Scientist: How does a helical minibinder grip a surface where aromatic side chains lie among exposed acids, and burying one may mean stripping water from the other? That is the problem posed by a YbjN domain-containing protein from Cytophagales.

The target sequence is: MIQEYVESVGLTKKDTYNAETDSWNWKRGSASIEVFIADGKNNREYLCIYSPLMKIPAKEEFSFYRHLLELNYSKLGLKLAIRSSSEFVYAVSERDINGMDYNELSVCIKDLEWWADKLDDELQELFPH

The starting binder is: GRRARIRAEIRRVQRILRELKAAEVELRRVSGKEIARARRASGGRESLPLRQAKRAFLFELRHIHTDRRLHQQNLAELRAA

Predicted structure:
């Protein structure tokens, strides 16, 4: 299903699939998109869609974190997160794939692609560095 | 001044890149042991524990590779400044 999505948007396995990480990677506008399958609780598999956005700004760090939390509250299908020991914020979407069909997978990926491309520009505009 | 701050930031980013390389080496060592243990327990066959061990490794490896790429881009920008 992931490869089917990639082909539907005019990309190829050769240009997107990384066998070392078992992930599909491409660009939407300025945003990098990473798609893969991960394990969750109770042997459930998750579709994972990640996009690194920007470096955490040294100035206004409190306001930046507050803004991320406000976006997490107000926006559907989007999680903004930081990883321990990383300097970058990520846009993330994760969905249980049990019972998921292709149309649902396609919507999940398209939604995060749109958010990542939109937020990459908006966050840098609000928190320039 | 400004040049000194840029050189300090270059050294900081170079240190992070070395730390990411070391983190990948350690991840491969620890995860390799976990994967080998799961493979022996399954007699070399596919099994849920083996798949979980591989996916846990790949999850962390993706993050390391992405951070490395972003820091390499930052380093290139600093050197061009």

Colleague: The binder lays its second helix across the target's strands and neighbouring loops, with the first helix at the edge. All structures and outcomes here are computed, with each mutation's effect inferred from a model's assessment of the interface and never measured.

Scientist: Take binder Gln52 to His with Arg55 to Ile. The glutamine hydrogen-bonds to target Asn43, while the arginine rests on Ile37 and forms salt bridges with Asp39 and Glu45.

Colleague: By the model, this variant is far less likely to bind, and it finds no reliable placement. Losing the positive charge beside two acids is a plausible cause, though both mutations could contribute.

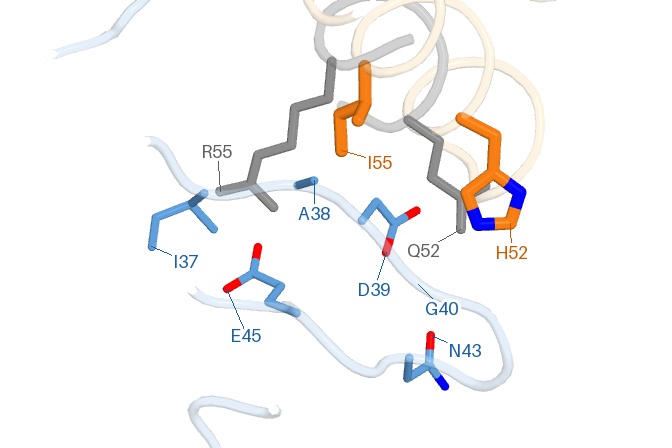
Binder Arg55 to Ile and Gln52 to His near target Ile37, Asp39, Asn43 and Glu45, with old side chains gray, new ones orange and target residues blue. The close-ups each come from a single predicted structure, whose polar contacts are dashed; a bond that most other predictions lack is treated as absent in the text.

Scientist: What about Glu60 to Gly with His71 to Asn? Glu60 pairs with target Arg83, and His71 lies against target Glu87 and Phe88.

Colleague: The predicted chance of binding falls. Gly60 makes no lasting contact, and Asn71 keeps only Phe88. Glycine both removes a salt bridge and tends to loosen a helix, which may explain it.

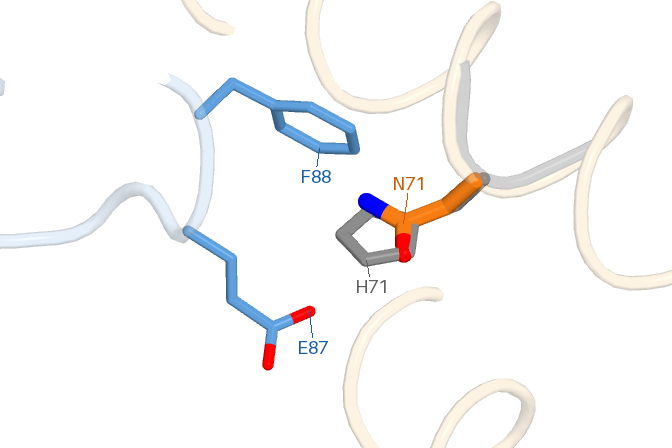
Binder His71 to Asn beside target Glu87 and Phe88.

Scientist: And Leu61 to Asp, where the leucine leans on target Thr21?

Colleague: The model rates it less likely to bind. Asp61 loses steady contact, although binder Arg55 now packs against target Asp39. A short acid probably covers threonine poorly, especially next to the target's Glu20.

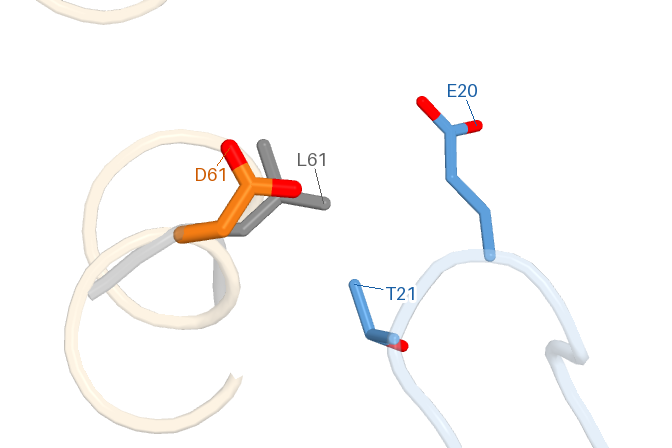
Binder Leu61 to Asp near target Glu20 and Thr21.

Scientist: Suppose Leu58 goes to His and His63 to Phe. Leu58 touches target Thr21, and His63 meets target Tyr50 and Arg83.

Colleague: This pair is more likely to bind, by the model, and becomes the working design. His58 reaches target Asp22 as well as Thr21, and Phe63 adds Tyr90. Binder Leu61 gains target Glu20, while binder Phe59 leaves Tyr50. A polar ring may suit the acidic loop and a nonpolar ring the tyrosines, but the credit cannot be divided.

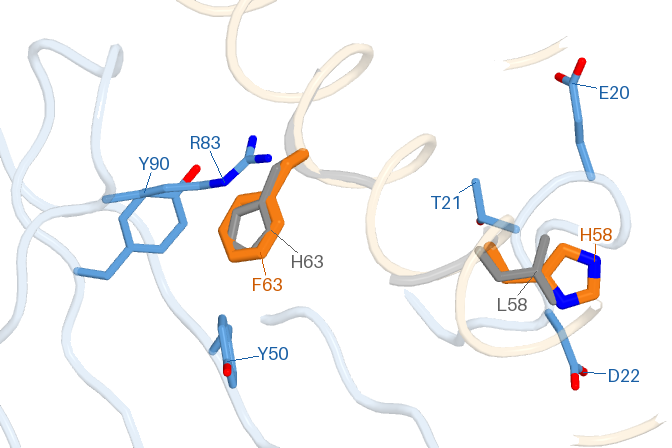
Binder His63 to Phe and Leu58 to His with target Thr21, Asp22, Tyr50, Arg83 and Tyr90.

Scientist: Does Leu48 to Ile matter? The leucine sits against target Asn43.

Colleague: The prediction hardly moves, so leucine stays. Isoleucine makes the same contact, suggesting that this spot is indifferent to branching.

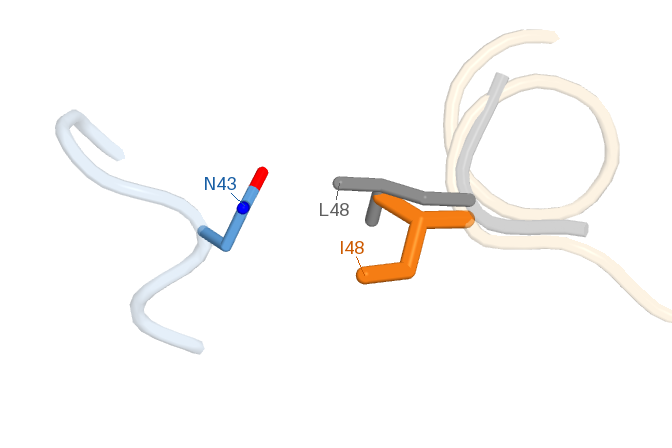
Binder Leu48 to Ile beside target Asn43.

Scientist: Consider Arg55 to Ser with Glu60 to Asp. The arginine engages target Ile37, Asp39 and Glu45, and the glutamate pairs with Arg83.

Colleague: Binding becomes less likely in the model. Ser55 hydrogen-bonds to the backbone of target Asp39, Asp60 keeps its salt bridge, and binder His65 loses target Glu20. The missing charge pairs at 55 are the likelier explanation, though the shorter acid could matter too.

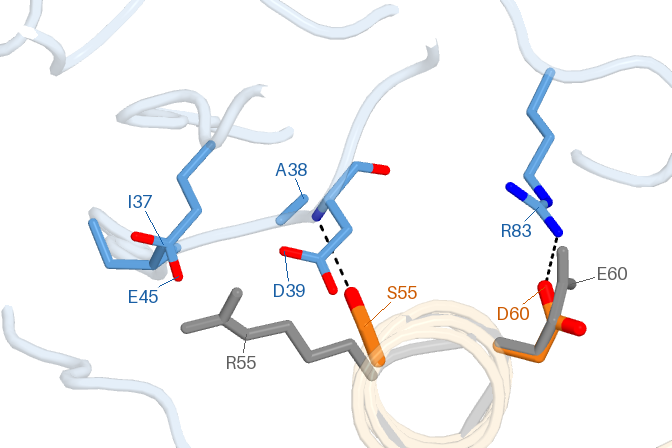
Binder Arg55 to Ser and Glu60 to Asp with target Ile37, Asp39, Glu45 and Arg83.

Scientist: In the working design, Gln52 only grazes target Asp39 and Asn43. What does Gln52 to Lys do?

Colleague: It leaves the modelled odds about level and is not kept. Lys52 hydrogen-bonds to target Asn43, but such a bond at the rim may be worth little more than one to water.

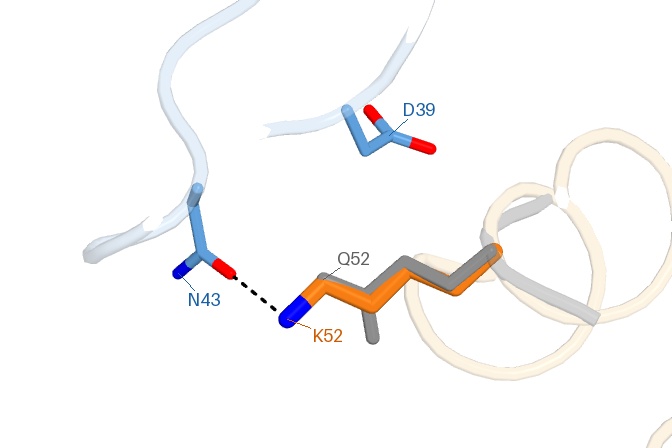
Binder Gln52 to Lys near target Asp39 and Asn43.

Scientist: How about Ile16 to Pro with Leu70 to Tyr? Ile16, in the first helix, brushes target Glu87, and Leu70 nestles against Pro52 and Phe88.

Colleague: The model finds this far less likely to bind. Pro16 still brushes Glu87, but Tyr70 loses Pro52, and binder Glu9 and Arg12 lose their salt bridges to target Lys55 and Glu87. Proline may distort the first helix, and tyrosine may fit poorly.

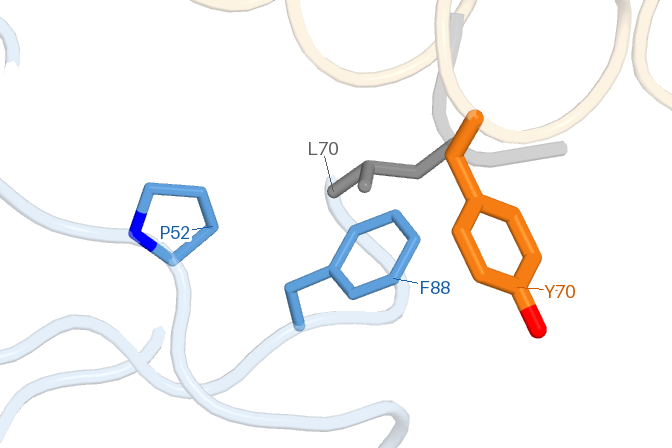
Binder Leu70 to Tyr beside target Pro52 and Phe88.

Scientist: And Arg55 to Pro alone, replacing the side chain that spans target Ile37, Asp39 and Glu45?

Colleague: Its predicted prospects of binding drop steeply, with no trustworthy arrangement of the complex. Proline removes the charge and a helical backbone hydrogen bond, so either loss could be responsible.

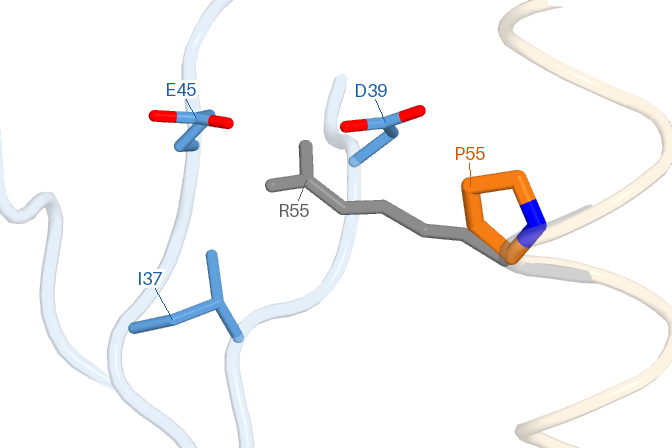
Binder Arg55 to Pro near target Ile37, Asp39 and Glu45.

Scientist: What of Arg55 to Asp with Arg69 to Tyr? Arg55 pairs with target Asp39 and Glu45, and Arg69 with Glu34.

Colleague: That variant is much less likely to bind, by the model, which cannot dock it with confidence. Both arginines' salt bridges are forfeited, and Asp55 would presumably repel the acids facing it.

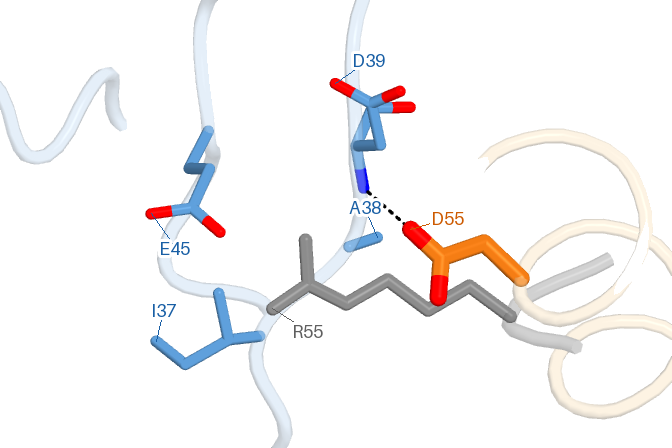
Binder Arg55 to Asp near target Ile37, Asp39 and Glu45.

Scientist: Take Gln52 to Val with Arg62 to Tyr. Gln52 skims target Asp39 and Asn43, while Arg62 lies on Thr21 and Phe36 and pairs with Glu34.

Colleague: The computed likelihood of binding declines. Val52 touches target Asp39, Tyr62 meets Glu34, Tyr50 and Tyr90, and binder Asp67 gains Phe88. However, Glu34 loses its salt bridges to binder Arg62 and Arg69 and its hydrogen bond to Thr66. The new packing probably cannot repay leaving that acid without partners.

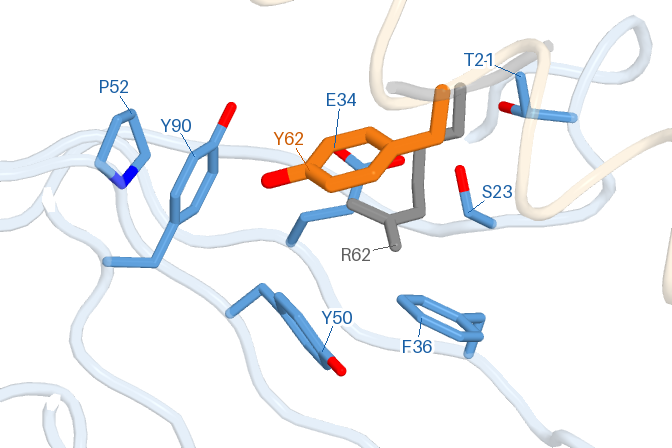
Binder Arg62 to Tyr among target Thr21, Glu34, Phe36, Tyr50 and Tyr90.

Scientist: Asp67 hydrogen-bonds to target Ser86. What happens with Asp67 to Glu?

Colleague: The model judges it more likely to bind, so it joins His58 and Phe63 in the working design. Glu67 hydrogen-bonds to target Ser86 and Tyr90 and packs against Phe88. Binder Phe59 regains target Tyr50, Phe63 trades Tyr50 for Ser86, and His65 leaves Glu20. The extra methylene seems to give the acid better reach, and glutamate also suits helices better.

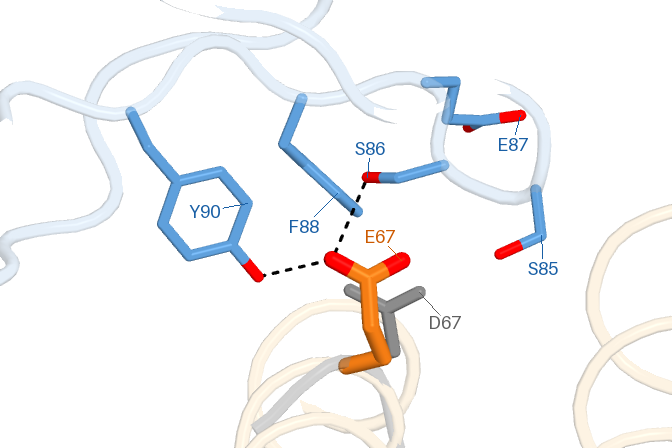
Binder Asp67 to Glu with target Ser86, Phe88 and Tyr90.

Scientist: What about Phe63 to Thr with Leu70 to Tyr? Phe63 now covers target Arg83, Ser86 and Tyr90, and Leu70 covers Pro52 and Phe88.

Colleague: Together they make binding far less likely in the model. Thr63 retains only Arg83, while Tyr70 keeps both contacts and hydrogen-bonds to the backbone of Pro52. Binder Arg62 and Thr66 lose target Tyr50 and Tyr90, respectively. Shrinking 63 may loosen the central packing, but tyrosine could share the blame.

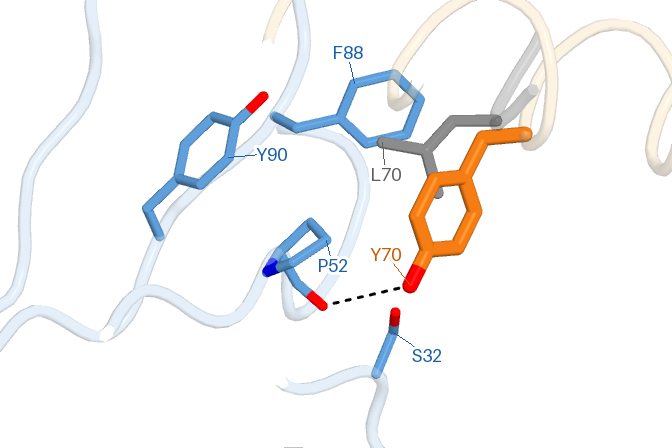
Binder Leu70 to Tyr among target Ser32, Pro52, Phe88 and Tyr90.

Scientist: And Arg62 to Asn alone? The arginine lies along target Thr21, Phe36 and Tyr50 and pairs with Glu34.

Colleague: Far less likely to bind, says the model. The binder shifts to another pose, with Asn62 hydrogen-bonded to target Asn25. Arginine's long stem and charged tip apparently help fix the helix in place.

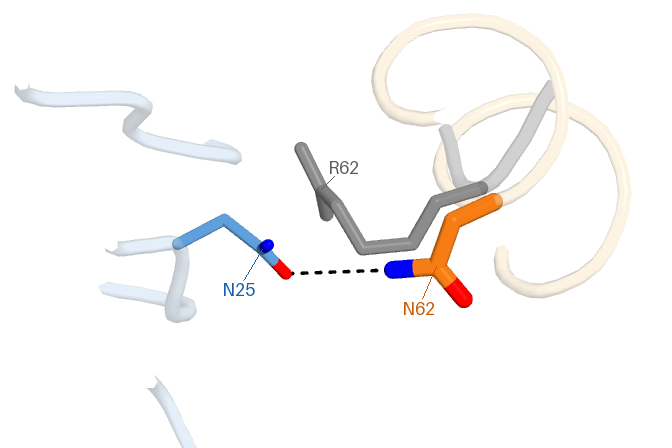
Binder Arg62 to Asn near target Asn25, with the old binder laid onto the new pose.

Scientist: With Glu67 present, how does Leu48 to Ile fare at its contact with target Asn43?

Colleague: It is predicted to be about as likely to bind, and leucine remains. Ile48 preserves the contact and binder Gln52 now touches target Asp39, apparently to little effect.

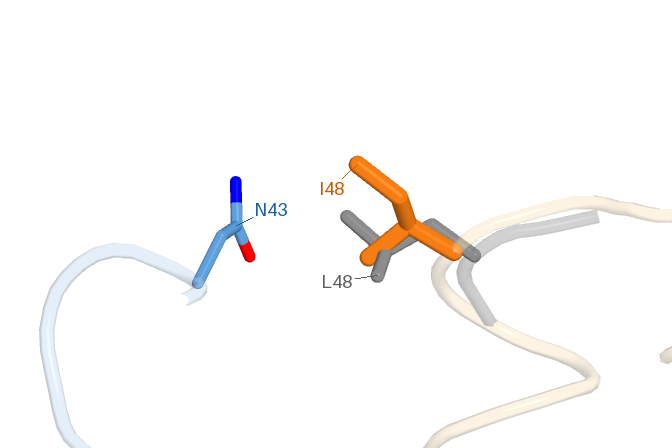
Binder Leu48 to Ile next to target Asn43.

Scientist: What about His71 to Asn by itself, where histidine meets target Glu87 and Phe88?

Colleague: The model sees little difference, so histidine stays. Asn71 scarcely reaches Phe88, and binder Glu67 loses that ring too, so these contacts seem dispensable. This points toward Gly60 in the earlier pair, although the background has changed.

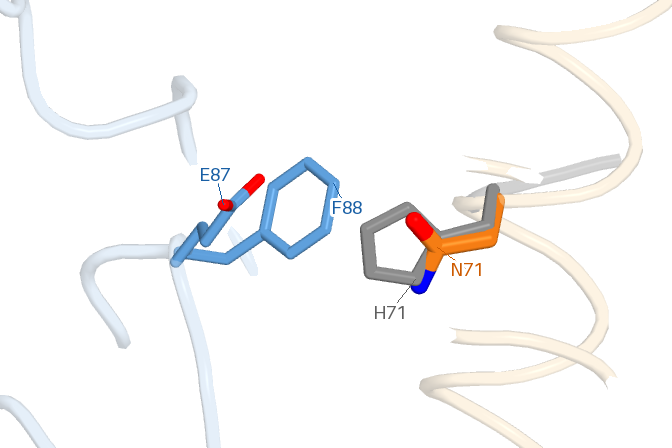
Binder His71 to Asn near target Glu87 and Phe88.

Scientist: Thr66 hydrogen-bonds to target Glu34 and fits against Pro52 and Tyr90. What does Thr66 to Ile do?

Colleague: It lowers the modelled chance of binding. Ile66 touches all three but cannot make the hydrogen bond. Binder Arg62 gains contacts with target Thr21's backbone and Ser23, and both it and Phe59 lose Tyr50. The hydroxyl likely helps satisfy Glu34 where the helix covers it.

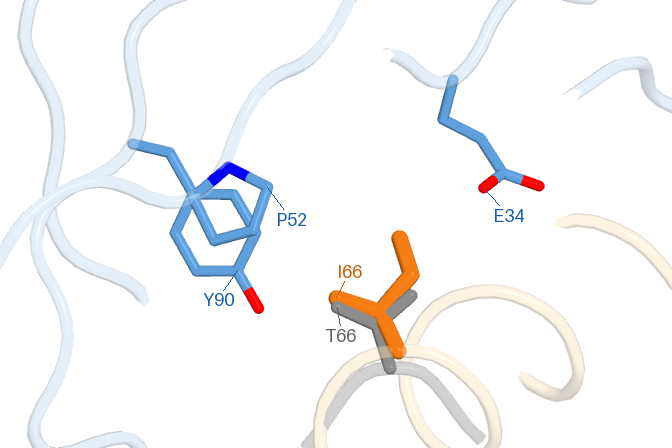
Binder Thr66 to Ile with target Glu34, Pro52 and Tyr90.

Scientist: And Phe63 to Leu, replacing the ring against target Arg83, Ser86 and Tyr90?

Colleague: By the model, the leucine variant is less likely to bind. Leu63 reaches only Arg83, and binder Arg62 loses its packing against target Glu34. Being nonpolar seems insufficient without the ring's breadth.

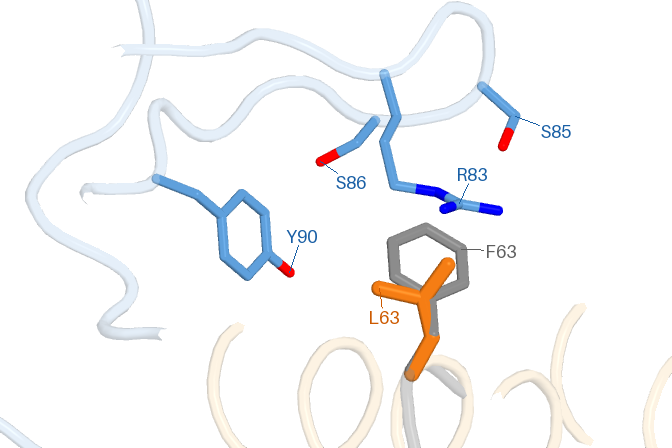
Binder Phe63 to Leu near target Arg83, Ser86 and Tyr90.

Scientist: What about Leu48 to His, facing target Asn43?

Colleague: Predicted binding is essentially unchanged, and the mutation is not kept. His48 retains the contact and adds a hydrogen bond, probably too exposed to count for much.

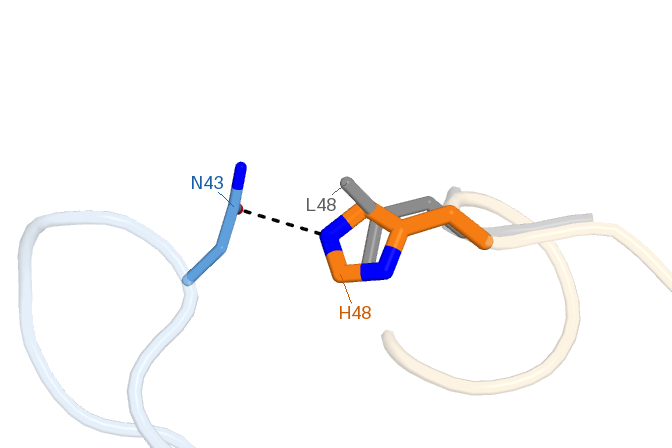
Binder Leu48 to His beside target Asn43.

Scientist: Which design comes out best overall?

Colleague: The one carrying Leu58 to His, His63 to Phe and Asp67 to Glu. It has a confidently predicted interface and is far more likely to bind than the start, by the model.

Its sequence is: GRRARIRAEIRRVQRILRELKAAEVELRRVSGKEIARARRASGGRESLPLRQAKRAFHFELRFIHTERRLHQQNLAELRAA

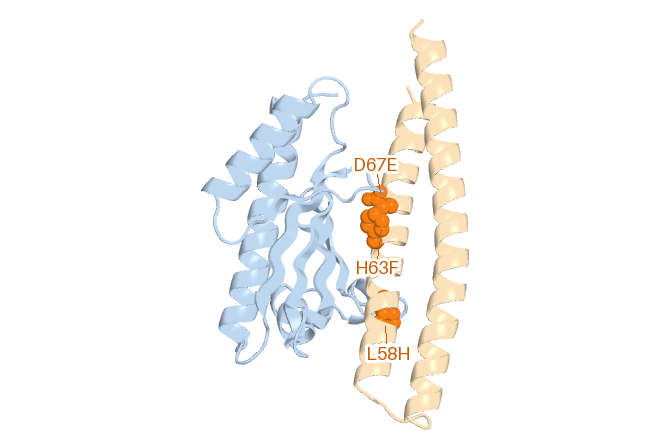
The final complex, with the target pale blue, the binder pale orange and the side chains that differ from the start as orange spheres.

Scientist: So what does this target want from a binder?

Colleague: The predictions favor positive charges facing its acids: binder Arg55 at target Asp39 and Glu45, and Arg62 at Glu34, supported by Thr66's hydroxyl. They favor a broad ring at binder 63, glutamate's reach at 67 toward target Ser86 and Tyr90, and leucine over aspartate at 61. His58, Glu60, Arg69 and Leu70 also belong to the favored interface, though none is varied alone.

Binder positions 48, 52 and 71 tolerate the single substitutions tried, and extra hydrogen bonds at that rim bring no clear predicted gain. The predictions argue against prolines or glycine within the helices, shrinking the central side chains, and covering the target's acids while taking away their polar partners.